The target was an SCP domain-containing protein from Capnocytophaga.

Target sequence: MMKKLFFLFLALLSLQCSKSQDSETTGSSSNKMLTLINQQRQKGCNCGSNYFKPVPPVKWNKTIEKVAKAHSDDMLKRNELTHYSKNGQDPGRRLTNAGYKWATWAENVAMGQQNEEEAMKSWLESPLHCANIMNAQVTEVGVARSGKYWTQLFAAPYP

Starting minibinder sequence: MPRPILVVRNNNETLVVYRHPDGYYTIVTEDKNGNPNPGQSFGYRVPDDDDDDDDDDDDDDDEEERERRERFERFVRQYIEIFRNQRRR

Structure prediction before any mutation:
């Protein structure tokens, strides 16, 4: 009783305890996007005329998510759809700067899609974006939106 | 300075594989003016140890590395094949 009351009181005080979204981080935008990605990876996909057979699911990675968010923020600030940061860095450089030592990465960006389902549909209908989603070498993903800009960043760590 | 090591053209775009000085590759598409097209990109790092004269008694590790390289090379071929079959943005 007393510890529960103490936690509730601290949660109210911090307001960030109501943001202790351990269940929320799995139940909202990230959960929906991860589900859509892994549903497609489990089914396989025709990326244009090229068939990609089913591949293992990817896991959500919060570092990759933060990198994706920073890139979406940068695209929004500059009003530019691009894989390059203002300082000319590609996605691999952005991952490295965030402390993620990658062996490979793949990035999809989009502008204007209203929700996760629309973004995924657009990427899957684009053959090279589709190939990035079906890449068998990546094991982790982070996706983030800022305004109308989306960044979907996959990677695998360097062994 | 990244160096182009492979250039593939279709009707509207150019796919370029760049080798970067610190040992990784990127694959991008560029428009007719040489500007990177937005939308999709990927990069990869081949495990390229500065000494690859590994003793031959590590066959298990070599086989796993070879299989990883083969899977990676297959994906790159698929990516290029998809690009060649595209006619528009």

Every structure and binding outcome described here was predicted by computation, and none was measured.

The first step was E81K, in the binder's helix, and with it the complex seemed just as tightly bound in the prediction. The glutamate had hydrogen-bonded to target N50, which the lysine only grazed. That bond appeared dispensable, and the starting design remained the reference, the best design so far and the basis for the next mutation.

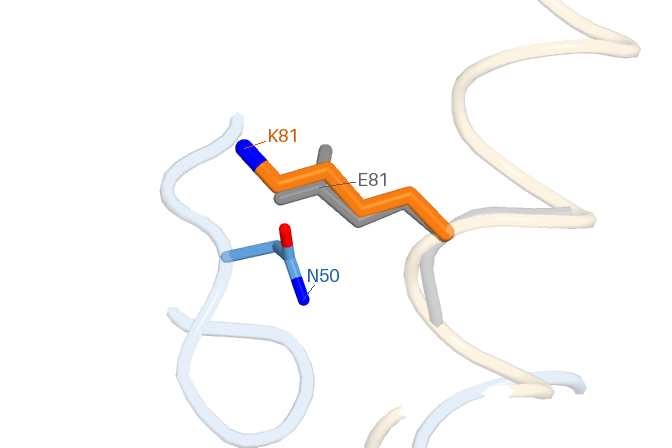
E81K beside target N50, with the old side chain in gray, the new one in orange and the target in blue. Each close-up shows one of several predicted models, with close polar atoms joined by dashes; the text counts only contacts that most of the models share.

Once S41D was introduced into the binder's fourth strand, it was predicted to bind as before. Like serine, aspartate lay against target H83 and W105 and paired its backbone with E107, though a backbone hydrogen bond to H83 disappeared. Main-chain pairing can accommodate many side chains, which may explain the tolerance. The serine stayed.

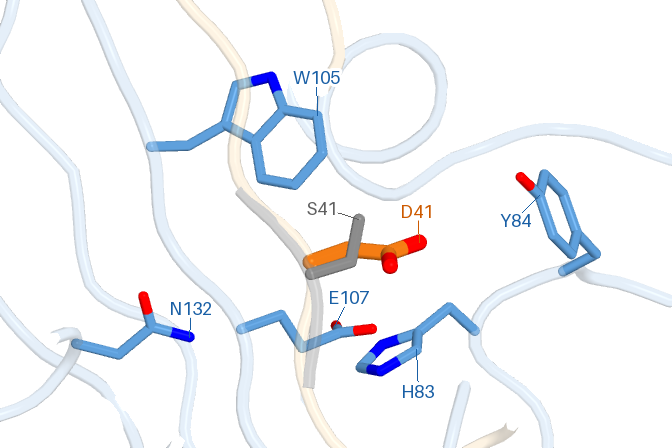
S41D with target H83, Y84, W105, E107 and N132.

The Y24W variant, altered in the third strand, was expected to bind less tightly than the reference. Tyrosine had packed against target D90, R93 and W102 and hydrogen-bonded to D90 and R93. Tryptophan kept the packing and reached W105, but made neither bond. The bulkier ring may have fitted this partly charged patch poorly, and it was dropped.

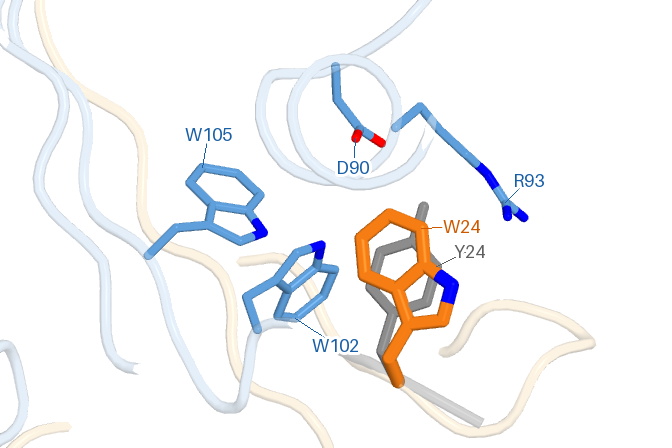
Y24W among target D90, R93, W102 and W105.

With D49A, the modelled complex seemed as tightly bound as before. Neither aspartate nor alanine at this binder loop position made a lasting contact with the target, so removing the charge had little to disturb. The reference was unchanged.

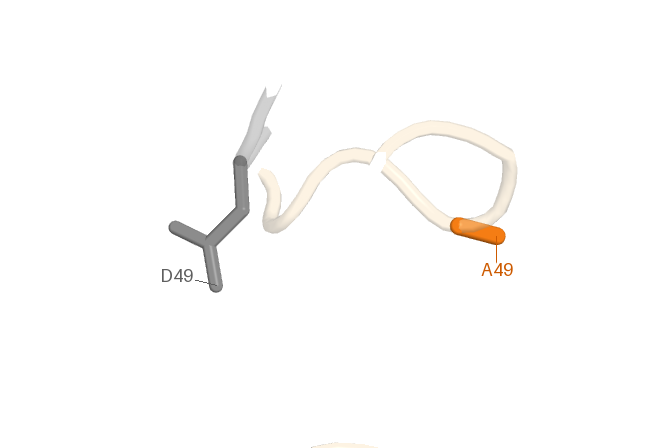
D49A, with the old binder laid onto the new pose and no target residue near enough to draw.

Once Y24P/S41N was in place, predicted binding again matched the reference. Asparagine reproduced the contacts of binder S41, while proline kept only the packing on target W102, giving up D90 and R93. Unless the asparagine compensated, the tyrosine's hydrogen bonds were not essential, so their loss alone was unlikely to explain the tryptophan result. Neither mutation was kept.

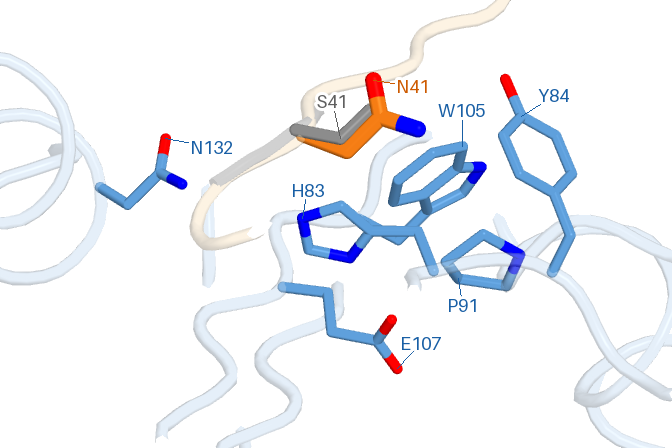
S41N with target H83, Y84, P91, W105, E107 and N132.

The Q40P/F42I variant was predicted to bind more tightly than the reference. Proline, in the loop entering the fourth strand, preserved the glutamine's packing on target L128 and H129 but not its hydrogen bonds to H83 and H129. Isoleucine only brushed W105, A106 and N132, where phenylalanine had packed against A106. Binder G39 and S41 also lost backbone hydrogen bonds, so the contacts did not account for the gain.

Proline might have stiffened the loop, and the β-branched isoleucine might have favored the strand, but their contributions could not be separated. The double mutant became the reference.

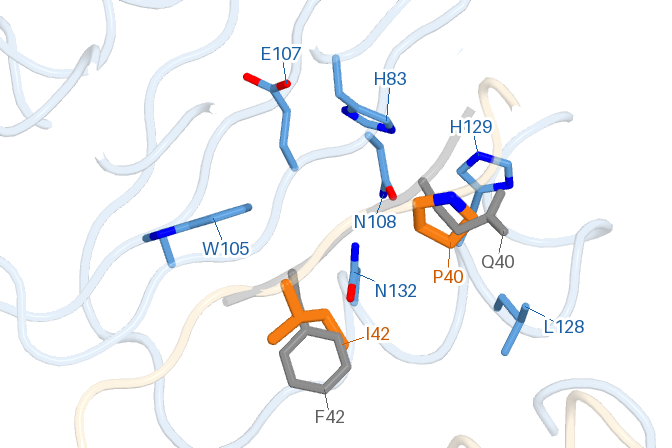
Q40P/F42I with target H83, W105, E107, N108, L128, H129 and N132.

With N85S, in the binder's helix, the computed complex seemed neither tighter nor looser. Asparagine had skimmed target S49 and N50, and serine skimmed only S49. The position looked too peripheral to matter much, and the mutation was left out.

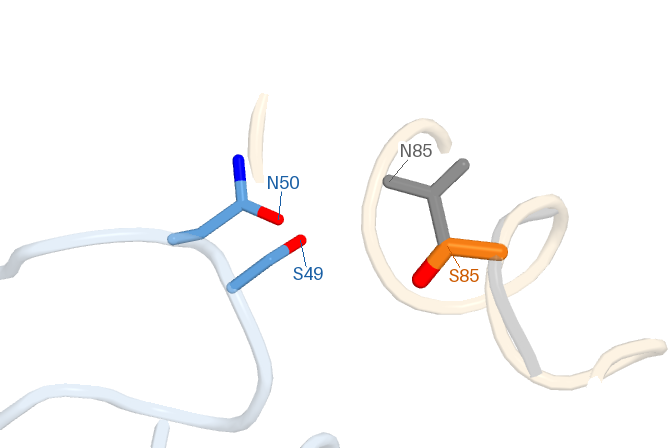
N85S near target S49 and N50.

Once S41A/N85F was introduced, the binder was expected to hold the target as before. Alanine retained the serine's packing on target H83 and W105 and its backbone bonds to E107 and N132, suggesting that the hydroxyl was unnecessary. Phenylalanine found no steady partner, and binder E81 lost its bond to target N50. The reference stood.

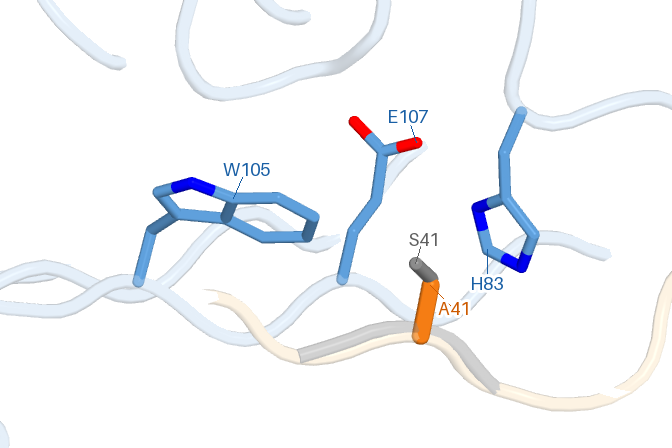
S41A with target H83, W105 and E107.

The P40Y variant was predicted to bind less tightly than the reference. Tyrosine still packed on target L128 and H129, and backbone hydrogen bonds returned, from position 40 to H83 and from binder G39 to V109 and H129. In the helix, however, binder F75 lost its packing on target F52 and A131. The extra bonds evidently did not make up for replacing proline, perhaps because its constrained backbone helped seat the binder. P40 was retained.

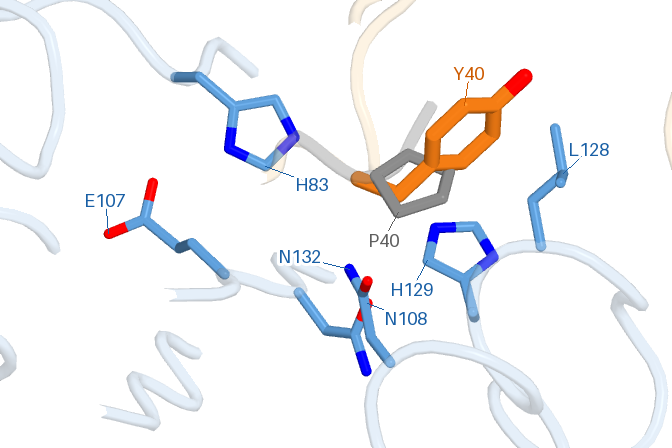
P40Y with target H83, E107, N108, L128, H129 and N132.

With F72Y, another helix mutation, the complex seemed just as tightly bound in the model. Phenylalanine had only grazed target Q137, whereas tyrosine packed against T104. Binder I42 settled onto target A106, while binder E81 lost its bond to N50. These small shifts brought no net benefit, and the mutation was not carried forward.

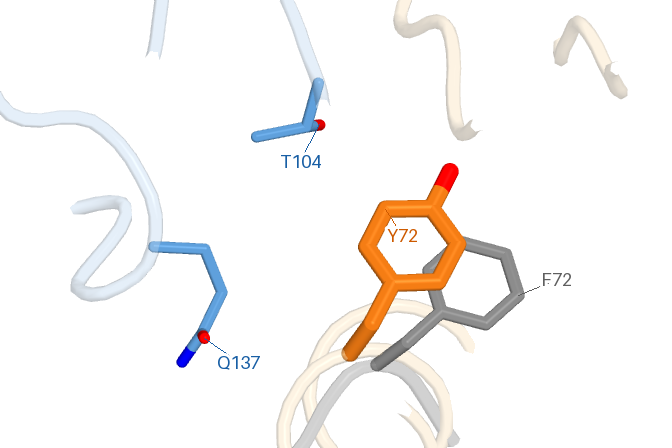
F72Y near target T104 and Q137.

Once S41M was introduced, the binder was predicted to grip the target more tightly. Methionine kept the packing on target H83 and W105 and the backbone pairing with E107, lost the backbone bond to N132, and extended to Y84 and P91. Binder Y24 also gained packing on target D90.

A long, flexible, nonpolar side chain suits a surface lined with aromatic rings and a proline. It probably filled space that serine, aspartate, asparagine and alanine had all been too short to occupy. S41M joined Q40P/F42I in the reference.

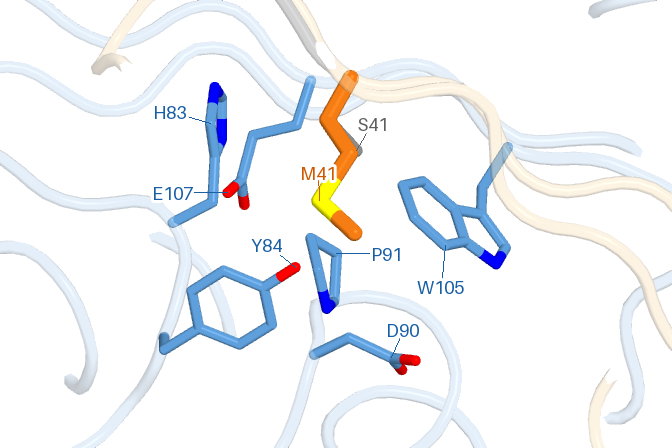
S41M among target H83, Y84, D90, P91, W105 and E107.

The G39D variant was expected to bind as well as the reference. This loop residue hydrogen-bonded to target H83 through its backbone, which aspartate did as readily as glycine, and binder M41 picked up a contact with target D90. Glycine thus seemed replaceable, but with nothing gained it stayed.

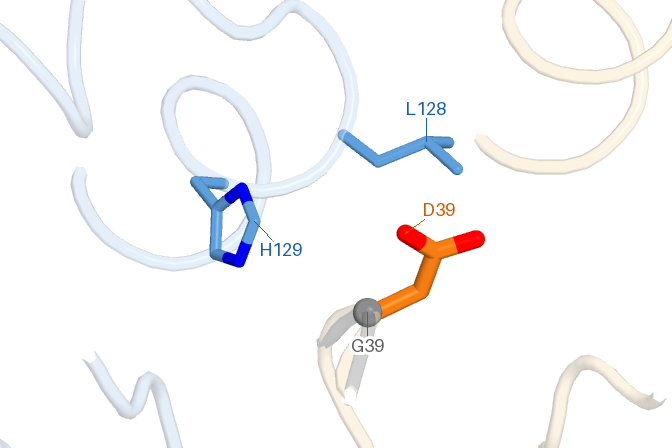
G39D near target L128 and H129.

With P38Q/P40Q, the predicted complex seemed more loosely bound. Q38 packed on target L81 as proline had. Q40 kept the packing on L128 and H129 and recovered the starting design's hydrogen bonds to H83 and H129. As with P40Y, added bonds accompanied a poorer result, consistent with a benefit from loop rigidity, although either substitution could have been responsible here. Both prolines were kept.

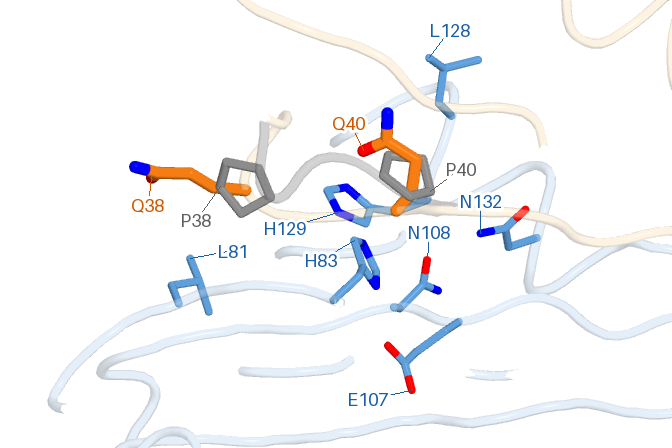
P38Q/P40Q with target L81, H83, E107, N108, L128, H129 and N132.

Once F75L was placed in the helix, computed binding was about the same. Phenylalanine had packed against target F52, A131 and N135, while the smaller leucine only brushed N135 and Q137, and binder F83 lost contact with target L128. New hydrogen bonds, from binder Y44 to target Q137 and from binder Y79 to the backbone of A131 and N132, may have compensated. F75 remained in the reference.

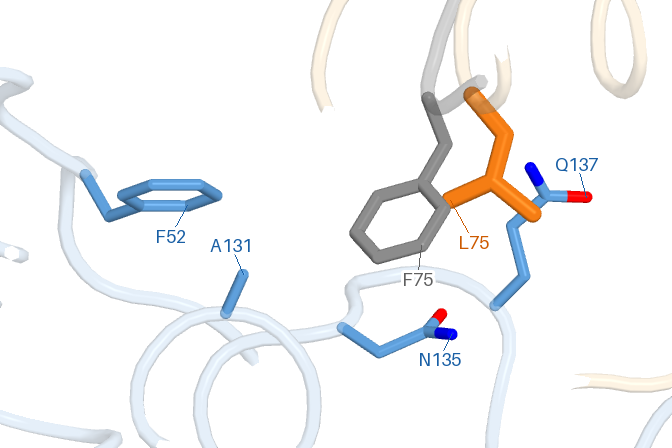
F75L with target F52, A131, N135 and Q137.

The D60E variant was predicted to bind as well as the reference. The mutation lengthened an acidic side chain in the helix, and neither version made steady contact with the target. It was set aside.

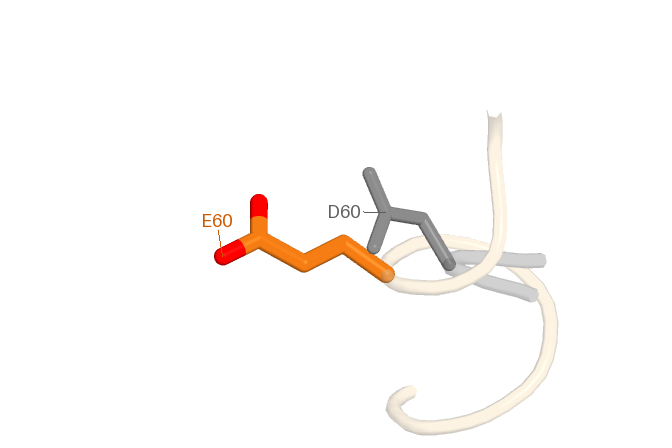
D60E, with the old binder laid onto the new pose and no target residue within drawing range.

With D22E/R71N, the modelled complex seemed just as tightly bound. Glutamate preserved the salt bridge from this binder loop to target R93, suggesting that either length of acidic side chain could reach it. In the helix, asparagine grazed target Q137 much as arginine had. The reference did not change.

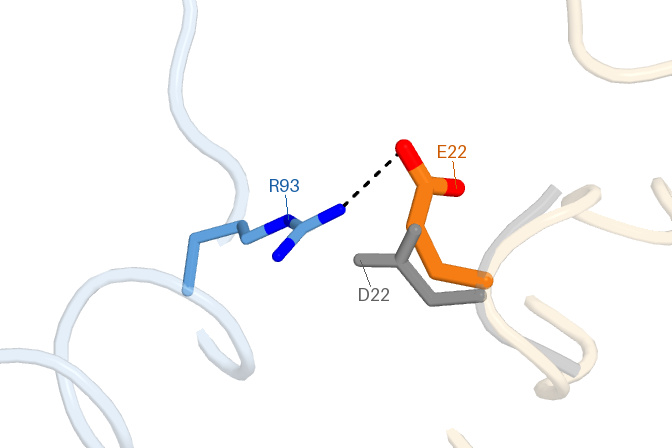
D22E beside target R93.

Once G39T/E81N was introduced, the binder was expected to hold the target more loosely. Threonine kept the backbone bond to target H83, and asparagine hydrogen-bonded to N50, which the glutamate in this reference only brushed. Binder Y79 lost its packing on target A131. Since G39D and E81K had each been tolerated, a β-branched residue straining the loop was one possibility, but neither mutation was tested alone. The pair was discarded.

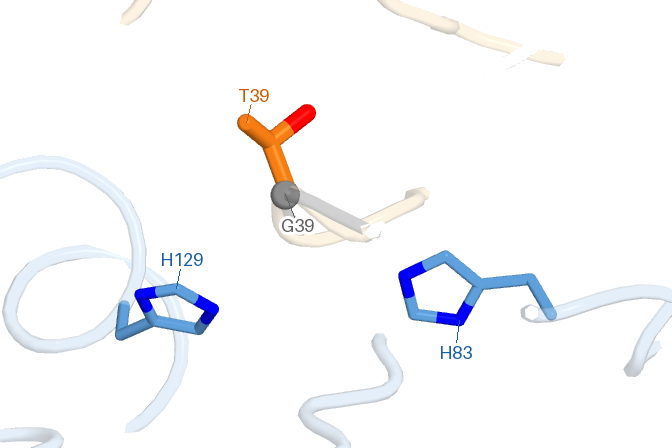
G39T near target H83 and H129.

The best design overall therefore carried Q40P/S41M/F42I. It was predicted to bind far better than the starting design, with a confidently modelled interface.

Final binder sequence: MPRPILVVRNNNETLVVYRHPDGYYTIVTEDKNGNPNPGPMIGYRVPDDDDDDDDDDDDDDDEEERERRERFERFVRQYIEIFRNQRRR

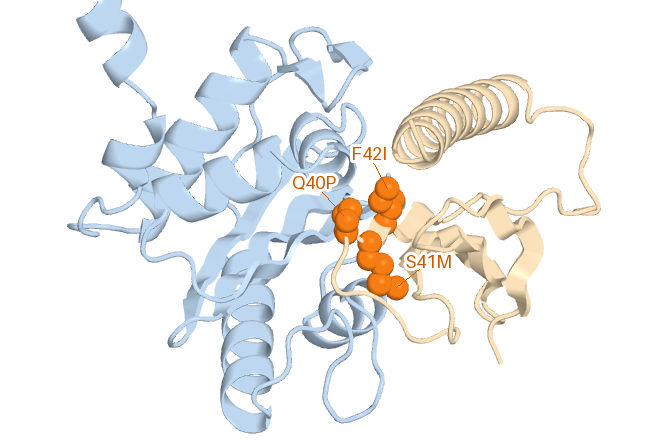
The final complex, with the target in pale blue, the binder in pale orange and the side chains that differ from the start as orange spheres.

Taken together, the predictions favored a binder that laid a strand along the target's own, with the backbones of binder M41, G43 and R45 pairing with target E107, W105 and A103. Position 41 did best with a long, nonpolar side chain reaching target H83, Y84, P91 and W105, and shorter residues there were merely tolerated. Just ahead of the strand, the models favored proline at binder position 40, against target L128 and H129. Isoleucine at 42 came with that proline, and its own value remained unknown.

Around this core, the favored design placed an acidic residue at binder position 22 opposite target R93, and tyrosine at 24 against D90 and W102. Its helix covered target F52, P127, L128 and A131 with the largely hydrophobic F75, Y79, I82 and F83, though leucine could stand in at 75. The mutations tried at binder positions 49, 60, 72 and 85 made little predicted difference.

The predictions argued against tryptophan at 24, tyrosine at 40, and the pairs P38Q/P40Q and G39T/E81N. Extra hydrogen bonds were a poor guide on this target, where the models favored keeping the loop's prolines and filling the nonpolar space beside the paired strand.